Substitutions in a nanobody modelled against MoaE

The target is molybdenum cofactor biosynthesis protein MoaE from Desulfurococcaceae.

Target sequence: MKSFYYLQLPVVNVVVETRIATEAVDVNSIISKLTESSREGCGALVMFMGFVKGVVEGNEVRSLTYEAYESLAVKVMNDIANDLLKTFKVRDLIIIHRVGKLKPRDPTIYIFVTAPEREEAFKAAQLALERVKHEVPIFKLEERSDGSYWVVGDRRRIPSSRS

Starting nanobody, numbered sequentially rather than by an antibody scheme: QVQLVESGGGLVQAGGSLRLSCAASGFIFDIAFMHWYRQAPGKEREWVAAIGPEGGGTHYADSVKGRFTISRDNAKNTVYLQMNSLKPEDTAVYYCNVLIPGEGPGFLEYWGQGTQVTVSA

Here is the predicted structure of the unmutated complex.
């Protein structure tokens, strides 16, 4: 008797993605895709989005220009993502960093993490952000009303002779 | 002027160790991304290791993971490459490299003169 076959639910593939982008991403599309992991036992999605500040140290920000050493930047982001997947009980991990000249309110970085438990998702997202800021060769030039500054690791601003 | 001066190369037997140094000057060292590259005879220059500006993460080519360690001493403006368990395949000229922000588009990339490492069977 071969009248019936056992049906299997479609497999939801794990998403691990690191890349450099010039354009803003479709956040709603990404979230919709990642919540498919509910079928695999996930119940948490954490997203971090950085965006260009309008004011720094009392001065108007005109633009923030990101430049990356792209091949190494992507390799470093991928190494970070893989390390976090080994460290935390998380499923999907996406890191997208923008490059080019950005204006106040423009998104700069996106991080998405899914997990069965929210605590692991928050921890992985937080550490992903910290490691990207300190380890990835991405430079940013901040053009303000009072001058231009290279920004290193969010903390150190070094005046630039060009604006 | 940006200067990178490598030292510590030499001849070593397989299984041995060497420590390379790169003395840097002419730029703000503690904000720089520092790298080691190598070029074997007849091959293209290949990346070996990277270290971030605040003593942050280190990253390695798969061929050297677990054997090589990059480090930096910001007080001495020096980057190191500790090479352990050396293999004949590690024979190359090793170059120090720095990326710093340019005044125009892109990065400024600077290279040292290189130091020869030869690993005998």
């Amino acid at each position: 008797m071969k009248s019936f076959y056992y049906l299997q639910l479609p497999v939801v593939n794990v998403v691990v993605e690191t890349r450099i982008a010039t354009e803003a991403v479709d956040v709603n599309s990404i979230i919709s895709k990642l919540t498919e992991s509910s079928r695999e036992g996930c119940g948490a999605l954490v997203m971090f989005m950085g965006f260009v500040k309008g004011v720094v140290e009392g001065n108007e920000v005109r633009s923030l220009t990101y430049e990356a050493y792209e091949s190494l930047a992507v390799k470093v982001m991928n190494d970070i993502a893989n390390d976090l997947l080994k460290t935390f009980k998380v499923r999907d991990l996406i890191i997208i960093h923008r490059v080019g000249k950005l204006k106040p309110r423009d998104p700069t970085i996106y991080i998405f993490v899914t997990a069965p438990e929210r605590e692991e998702a928050f921890k992985a997202a937080q550490l992903a952000l910290e490691r990207v800021k300190h380890e990835v060769p991405i430079f940013k030039l901040e053009e303000r009303s009072d001058g231009s500054y290279w920004v290193v690791g969010d903390r150190r601003r070094i005046p630039s002779s060009r604006s | 002027q940006v200067q990178l001066v490598e030292s510590g190369g030499g001849l070593v037997q397989a299984g041995g160790s060497l420590r390379l140094s790169c003395a840097a000057s002419g730029f703000i060292f503690d904000i720089a991304f520092m790298h080691w590259y190598r070029q074997a005879p007849g091959k293209e220059r290949e990346w070996v290791a990277a270290i971030g500006p605040e003593g942050g993460g280190t990253h390695y080519a798969d061929s050297v993971k677990g054997r090589f360690t990059i480090s930096r001493d910001n007080a001495k403006n020096t980057v190191y490459l500790q090479m352990n368990s050396l293999k004949p395949e590690d024979t190359a000229v090793y170059y120090c490299n720095v990326l710093i922000p340019g005044e125009g588009p892109g990065f400024l990339e600077y290279w040292g003169q290189g130091t020869q490492v030869t690993v005998s069977a």

All structures and binding outcomes here are predictions from modelled interfaces, not measurements.

Q: The first candidate makes Glu54Phe/Glu103Arg/Phe107Tyr in the binder. Glu54 in CDR2 grazes target Val152. In CDR3, Glu103 brushes target Ser161 and Arg162, and Phe107 rests on target Glu67, Ala68, Tyr69 and Phe139. How does it compare with the start?

A: It outperforms the start in silico and becomes the reference. Phe54 settles against Val152, Arg103 stays peripheral, and Tyr107 keeps the old contacts except Ala68. Binder Pro105 also reaches target Leu141. A ring plausibly suits valine better than a carboxylate does, but no single substitution can be credited.

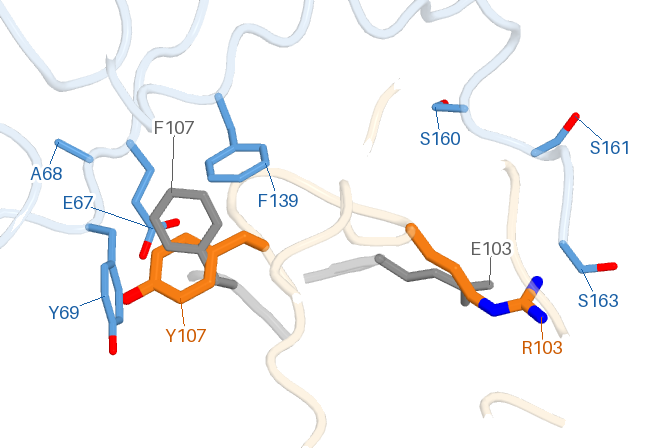
Phe107Tyr and Glu103Arg near target Glu67, Tyr69, Phe139 and Ser161, with old side chains gray, new ones orange and target residues blue. Only one of the repeated predictions is pictured each time, with dashes for its possible hydrogen bonds; the text follows the consensus of the predictions, so the two can differ.

Q: Binder Arg103 skims target Ser160, Ser161 and Ser163, while Tyr107 lies against target Glu67, Tyr69 and Phe139. What does Arg103Ile/Tyr107Phe do?

A: It is predicted to bind more weakly, so the reference stands. Ile103 only grazes target Trp150 and Ser160, and Phe107 trades Glu67 for target Ala68. Both substitutions remove polar groups near polar target residues, and either could be responsible.

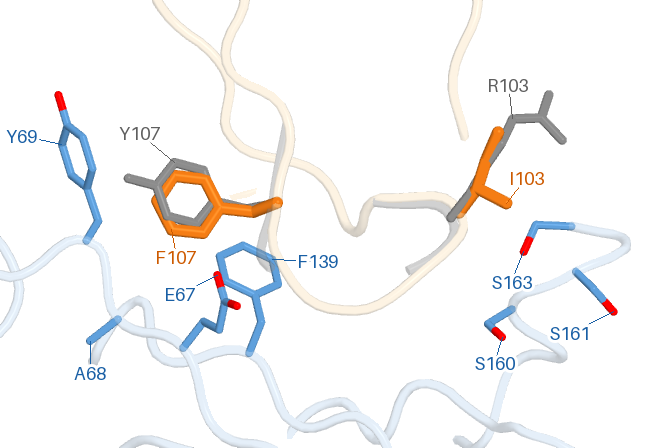
Tyr107Phe and Arg103Ile beside target Glu67, Ala68, Tyr69, Phe139 and Ser160.

Q: Leu99 in the binder's CDR3 sits against target Tyr69 and Phe139. How does Leu99Met fare?

A: It underperforms by a wide margin in silico and is dropped. Met99 meets the same rings and binder Phe54 gains target Arg156, but binder Glu109 loses its hydrogen bond and packing with Tyr69, and Pro105 leaves target Leu141. Branched leucine may brace the loop better than flexible methionine.

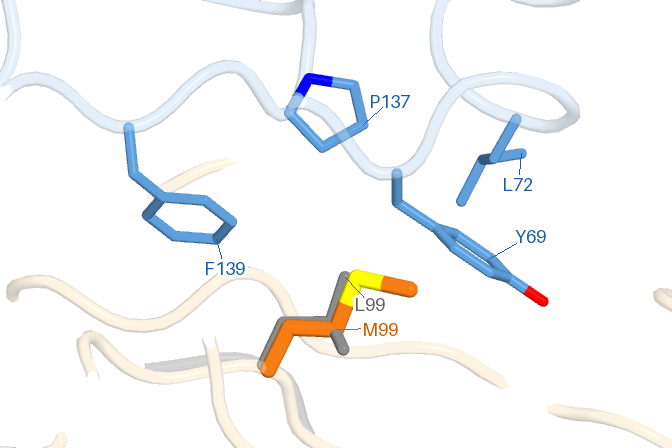
Leu99Met among target Tyr69, Leu72, Pro137 and Phe139.

Q: Its neighbour Ile100 makes only glancing contact with target Phe139. What follows from Ile100Pro?

A: A much weaker binder is expected, and the reference is kept. The pose shifts, with new backbone hydrogen bonds from Pro100 to target Tyr69 and from binder Gly102 to target Glu67. However, Gly102 loses its bond to target Trp150, binder Tyr37 its bond to Tyr69, and binder Leu99 its contact with Phe139. Proline's constrained backbone probably reshapes CDR3.

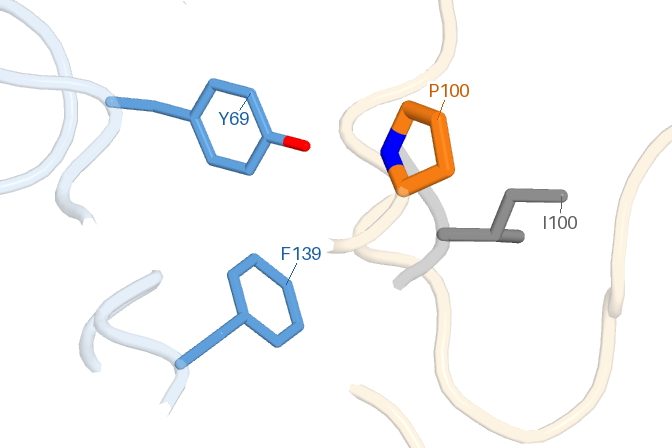
Ile100Pro near target Tyr69 and Phe139.

Q: Phe33 in the binder's CDR1 covers target Val136, Pro137 and Phe139; Phe54 meets target Val152, and Ile100 grazes Phe139. What about Phe33Arg/Phe54Pro/Ile100Ala?

A: The combination is predicted to be severely damaging and is discarded. Arg33 hydrogen-bonds to the Val136 backbone and still touches Pro137 and Phe139, while Ala100 remains marginal. Pro54 has no lasting contact, though binder Pro53 picks up Val152. Placing a charge on a nonpolar patch may be costly, but the substitutions cannot be separated.

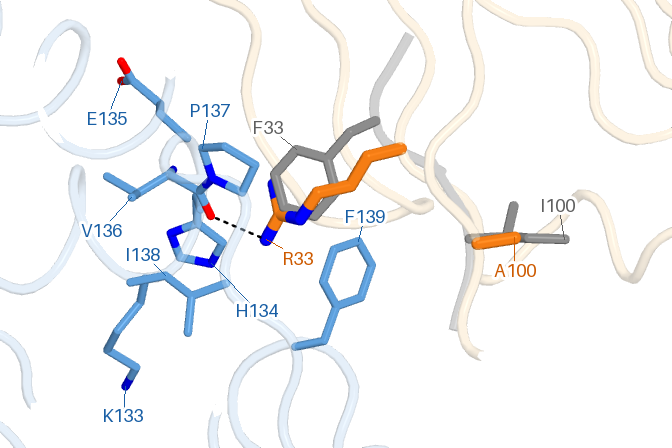
Phe33Arg and Ile100Ala by target Val136, Pro137 and Phe139.

Q: Gly106 in the binder's CDR3 hydrogen-bonds through its backbone to target Glu67. What happens with Gly106Leu?

A: This candidate is predicted to bind more tightly and becomes the reference. Leu106 keeps the bond and adds packing against target Thr65, Tyr66, Glu67, Phe139 and Leu141, while binder Pro105 gives up Leu141. The new side chain appears to fill a partly hydrophobic stretch of strand surface that glycine leaves open.

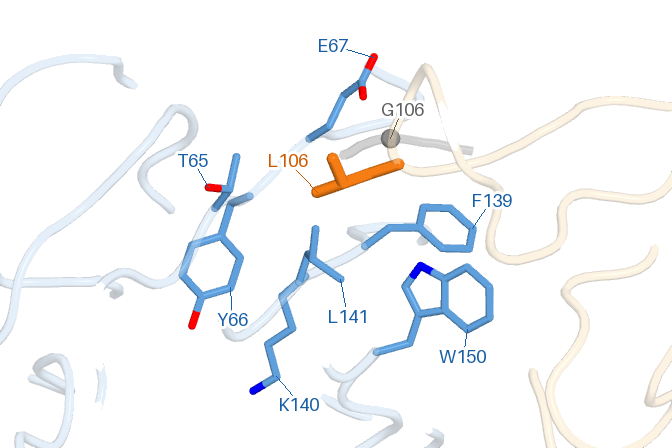
Gly106Leu against target Thr65, Tyr66, Glu67, Phe139 and Leu141.

Q: With binder Leu106 bonded to target Glu67 and nestled between target Thr65, Tyr66, Phe139 and Leu141, how does Leu106Tyr compare?

A: It underperforms in silico, so leucine stays. Tyr106 touches only Glu67, the backbone bond passes to binder Tyr107, and binder Pro105 meets Thr65. The long, flat ring apparently cannot fit where leucine does.

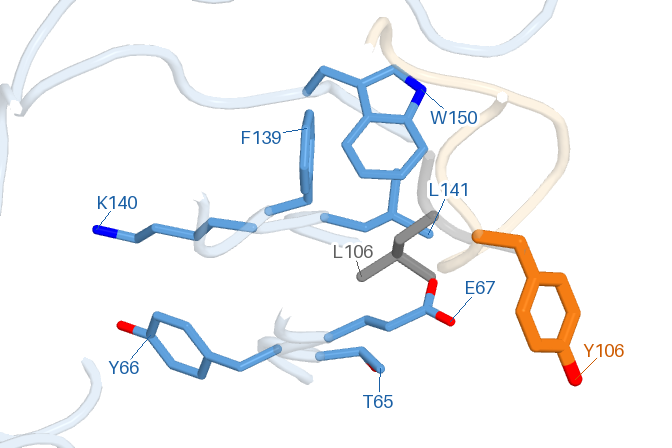
Leu106Tyr beside target Thr65, Glu67, Phe139 and Leu141.

Q: Met34 in the binder's CDR1 has no consistent contact with the target. What is the effect of Met34Leu?

A: It is predicted to be tolerated, with about the same result, and the reference keeps methionine. Leu34 also stays off the target, as fits a conservative exchange outside the interface.

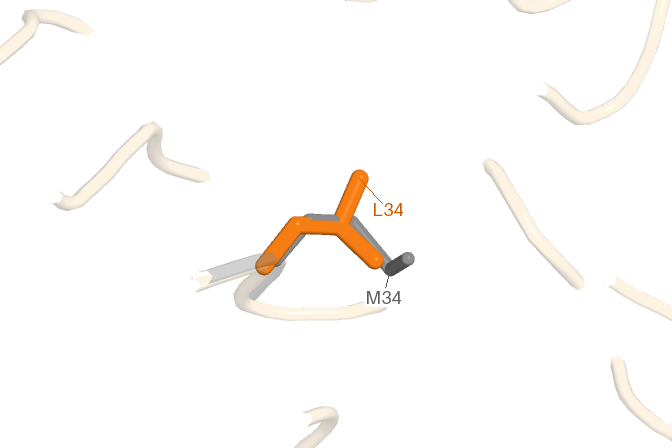
Met34Leu, with no target residue close enough to be drawn.

Q: In the binder's CDR2, Pro53 brushes target His134 and Gly55 has no stable partner. How does Pro53Ile/Gly55Asn fare?

A: The pair is predicted to be advantageous and is carried forward as the reference. Ile53 lies against His134 and target Val152 and forms a backbone-to-backbone hydrogen bond with His134; Asn55 remains unengaged. Binder Phe54 trades target Arg156 for His134, Gly57 bonds to target Glu135, and His59 leans on target Asp79, although Tyr37 loses its bond to target Tyr69. Replacing proline frees a backbone NH, which may explain the gain, but Asn55 could help shape the loop.

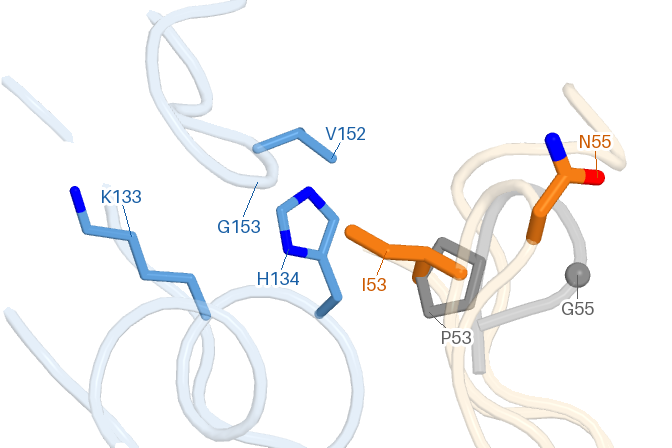
Pro53Ile and Gly55Asn near target Lys133, His134 and Val152.

Q: Binder Phe33 now spans target Glu135, Val136, Pro137 and Phe139. Ile53 holds target His134 and Val152, and Tyr107 meets target Glu67, Tyr69 and Phe139. What comes of Phe33His/Ile53Pro/Tyr107Phe?

A: Weaker binding is predicted, leaving the reference unchanged. His33 retains only Pro137 and Phe139, Pro53 loses the backbone bond, and Phe107 adds target Ala68. Binder Gly57 loses its bond to Glu135, and binder Asp30 its salt bridge to target Arg156. Reduced coverage by CDR1 and CDR2 is a plausible cause.

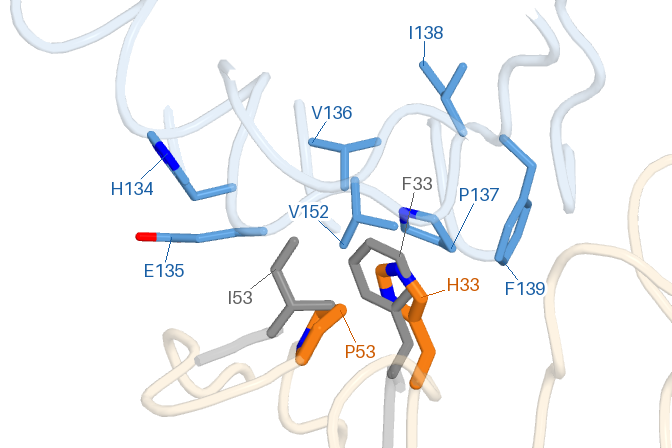
Phe33His and Ile53Pro along target His134 to Phe139 and Val152.

Q: Binder Gly57 and Gly102 make backbone hydrogen bonds to target Glu135 and Trp150, respectively, and Phe33 covers target Glu135 to Pro137 and Phe139. What about Phe33Tyr/Gly57Lys/Gly102Leu?

A: It underperforms drastically in silico and is set aside. The modelling yields no reliable placement, so there are no new contacts to interpret. The glycines may allow close approaches that side chains obstruct, though the added hydroxyl could also matter.

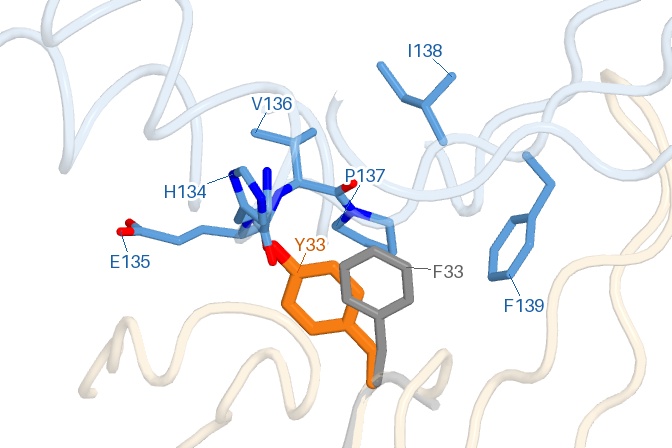
Phe33Tyr laid onto the earlier design's pose, by target Glu135, Val136, Pro137 and Phe139.

Q: Binder Arg103 lightly contacts target Trp150, Ser160 and Arg162, and Phe33 reaches from target Glu135 to Phe139. How does Phe33Ile/Arg103Tyr compare?

A: The candidate is expected to be a weaker binder and is not kept. Tyr103 rests on target Ser161. Ile33 misses Phe139, as does binder Pro101, and binder Phe54 leaves target Val152. Isoleucine may be too short to span the patch, although losing the arginine could contribute.

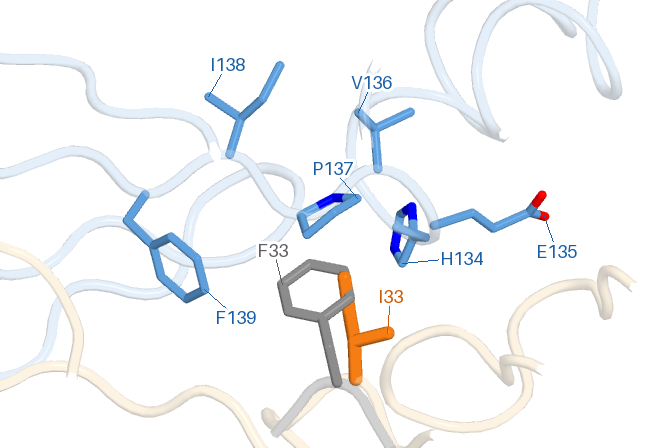
Phe33Ile over target Glu135, Val136, Pro137 and Phe139.

Q: Binder Phe54 leans on target His134 and Val152. What does Phe54Asn change?

A: Predicted binding is essentially level, and the reference retains phenylalanine. Asn54 makes no persistent contact, so the ring seems dispensable here, perhaps because binder Ile53 covers the same target residues.

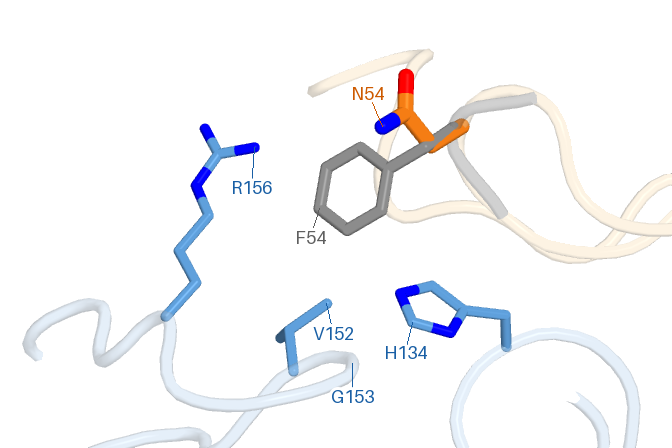
Phe54Asn near target His134, Val152 and Arg156.

Q: In the binder, CDR2's Gly52 grazes target His134 and Glu135, Phe54 meets His134 and Val152, and CDR3's Pro101 sits against target Phe139 and Trp150. What results from Gly52Leu/Phe54Tyr/Pro101Thr?

A: It is predicted to bind far more weakly, so the reference holds. Tyr54 reaches target Val152, Gly153 and Arg156, and Thr101 keeps proline's partners. Leu52 occupies target Glu135 and Val136, which binder Phe33 loses, and binder His35 parts from target Leu72. Leucine may crowd Phe33 out of place, though its effect is not isolated.

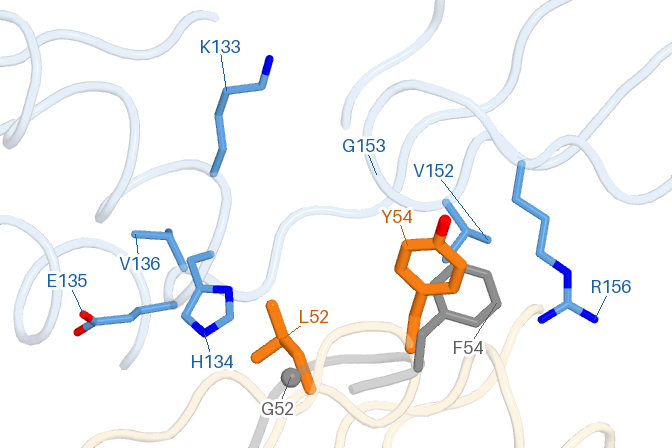
Phe54Tyr and Gly52Leu near target His134, Glu135, Val136 and Val152, with the old binder laid onto the new pose.

Q: Asp30 in the binder's CDR1 forms a salt bridge with target Arg156, and Pro101 touches target Phe139 and Trp150. How does Asp30Phe/Pro101Val fare?

A: The pair is predicted to be damaging and is not adopted. Phe30 exchanges the salt bridge for contact with target Val152 and Ile158, and binder Ile31 loses Ile158. Val101 keeps both aromatic partners, but binder Leu106 loses its bond to target Glu67. The lost charge pair or a looser CDR3 could be responsible.

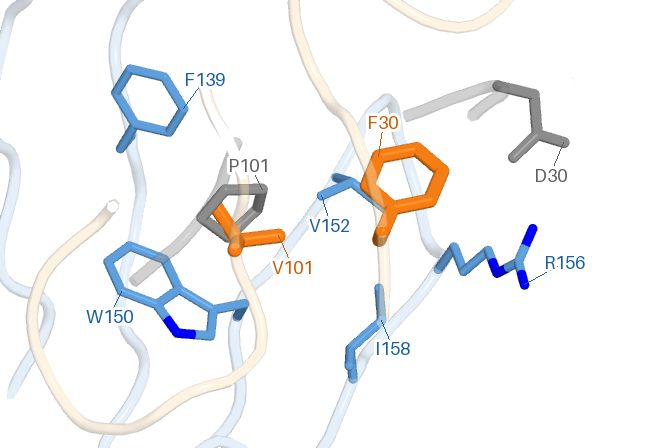
Pro101Val and Asp30Phe by target Phe139, Trp150, Val152, Arg156 and Ile158.

Q: Ile31 in the binder's CDR1 contacts target Val152 and Ile158, Phe33 covers target Glu135 to Pro137 and Phe139, and Ile53 holds target His134 and Val152. What about Ile31Val/Phe33Trp/Ile53Ala?

A: A far weaker binder is expected, and the reference stays. Val31 keeps its partners and Trp33 extends to His134, but Ala53 loses steady contact. The bonds from binder Asp30 to target Arg156 and from binder Gly57 to Glu135 disappear. Alanine has a backbone NH too, so that alone seems insufficient; the smaller side chain or the bulky tryptophan may unseat CDR2.

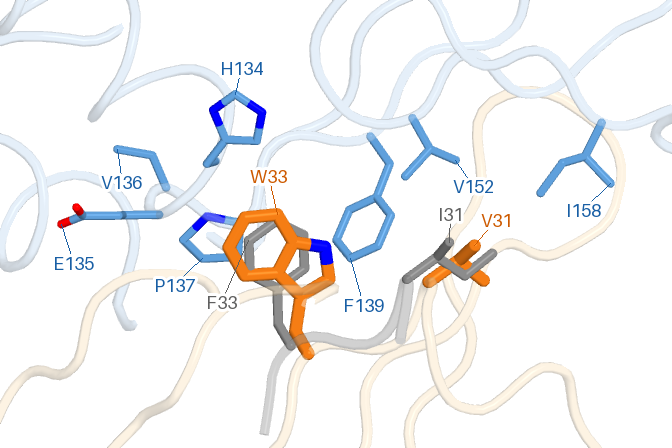
Phe33Trp and Ile31Val beside target His134, Pro137, Phe139, Val152 and Ile158.

Q: Thr58 in the binder's CDR2 skims target Asp79 and Arg131, while Pro101 lies against target Phe139 and Trp150. What does Thr58Ile/Pro101Leu do?

A: It underperforms in silico and is dropped. Ile58 has no lasting contact, and Leu101 keeps both rings. Binder Asp30, Ile31 and Ile53 lose target Arg156, Ile158 and Val152, respectively. Every candidate replacing Pro101 preserves its partners yet does worse, hinting that its rigidity matters, though each carries other substitutions.

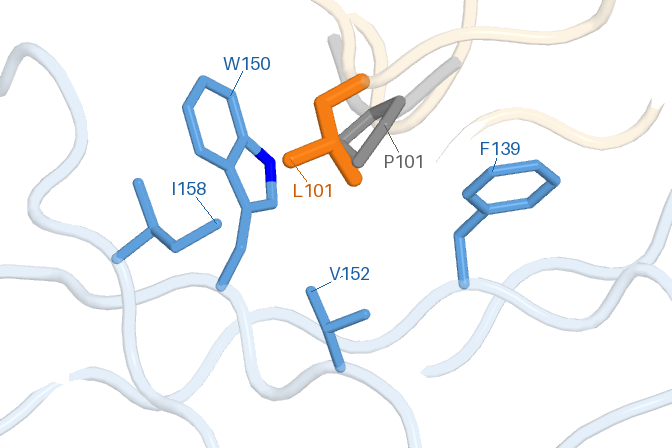
Pro101Leu near target Phe139, Trp150, Val152 and Ile158.

The best design overall carries Pro53Ile/Glu54Phe/Gly55Asn/Glu103Arg/Gly106Leu/Phe107Tyr. It is predicted to bind far more tightly than the start, with a confidently modelled interface.

Final sequence: QVQLVESGGGLVQAGGSLRLSCAASGFIFDIAFMHWYRQAPGKEREWVAAIGIFNGGTHYADSVKGRFTISRDNAKNTVYLQMNSLKPEDTAVYYCNVLIPGRGPLYLEYWGQGTQVTVSA

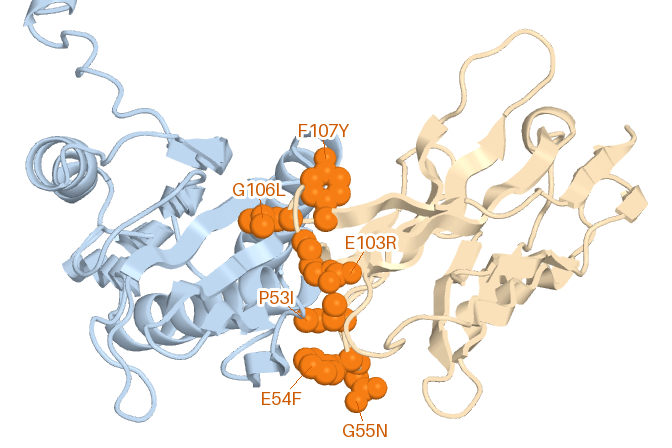
The whole final complex, with the target pale blue, the binder pale orange and side chains that differ from the start as orange spheres.

The predictions favor a binder that surrounds target Phe139 with hydrophobic side chains: Phe33, Leu99, Pro101, Leu106 and Tyr107. Single substitutions support leucine at 99 and 106 most directly. The case for phenylalanine at 33, proline at 101 and an isoleucine at 53 against target His134 and Val152 rests on combined substitutions.

Around this core, binder Ile31 covers target Val152 and Ile158, and His35 and Trp47 cover target Leu72. The polar anchors, binder first, are Asp30 with Arg156, His59 with Asp79 and Glu135, Lys65 with Asp79, and Glu109 with Tyr69, plus backbone bonds from Ile53 to His134, Gly57 to Glu135, Gly102 to Trp150 and Leu106 to Glu67.

Binder positions 34 and 54 tolerate the single substitutions tried. The predictions argue against methionine at 99, proline at 100 and tyrosine at 106 and, more tentatively, against adding bulk at glycines 52, 57 and 102.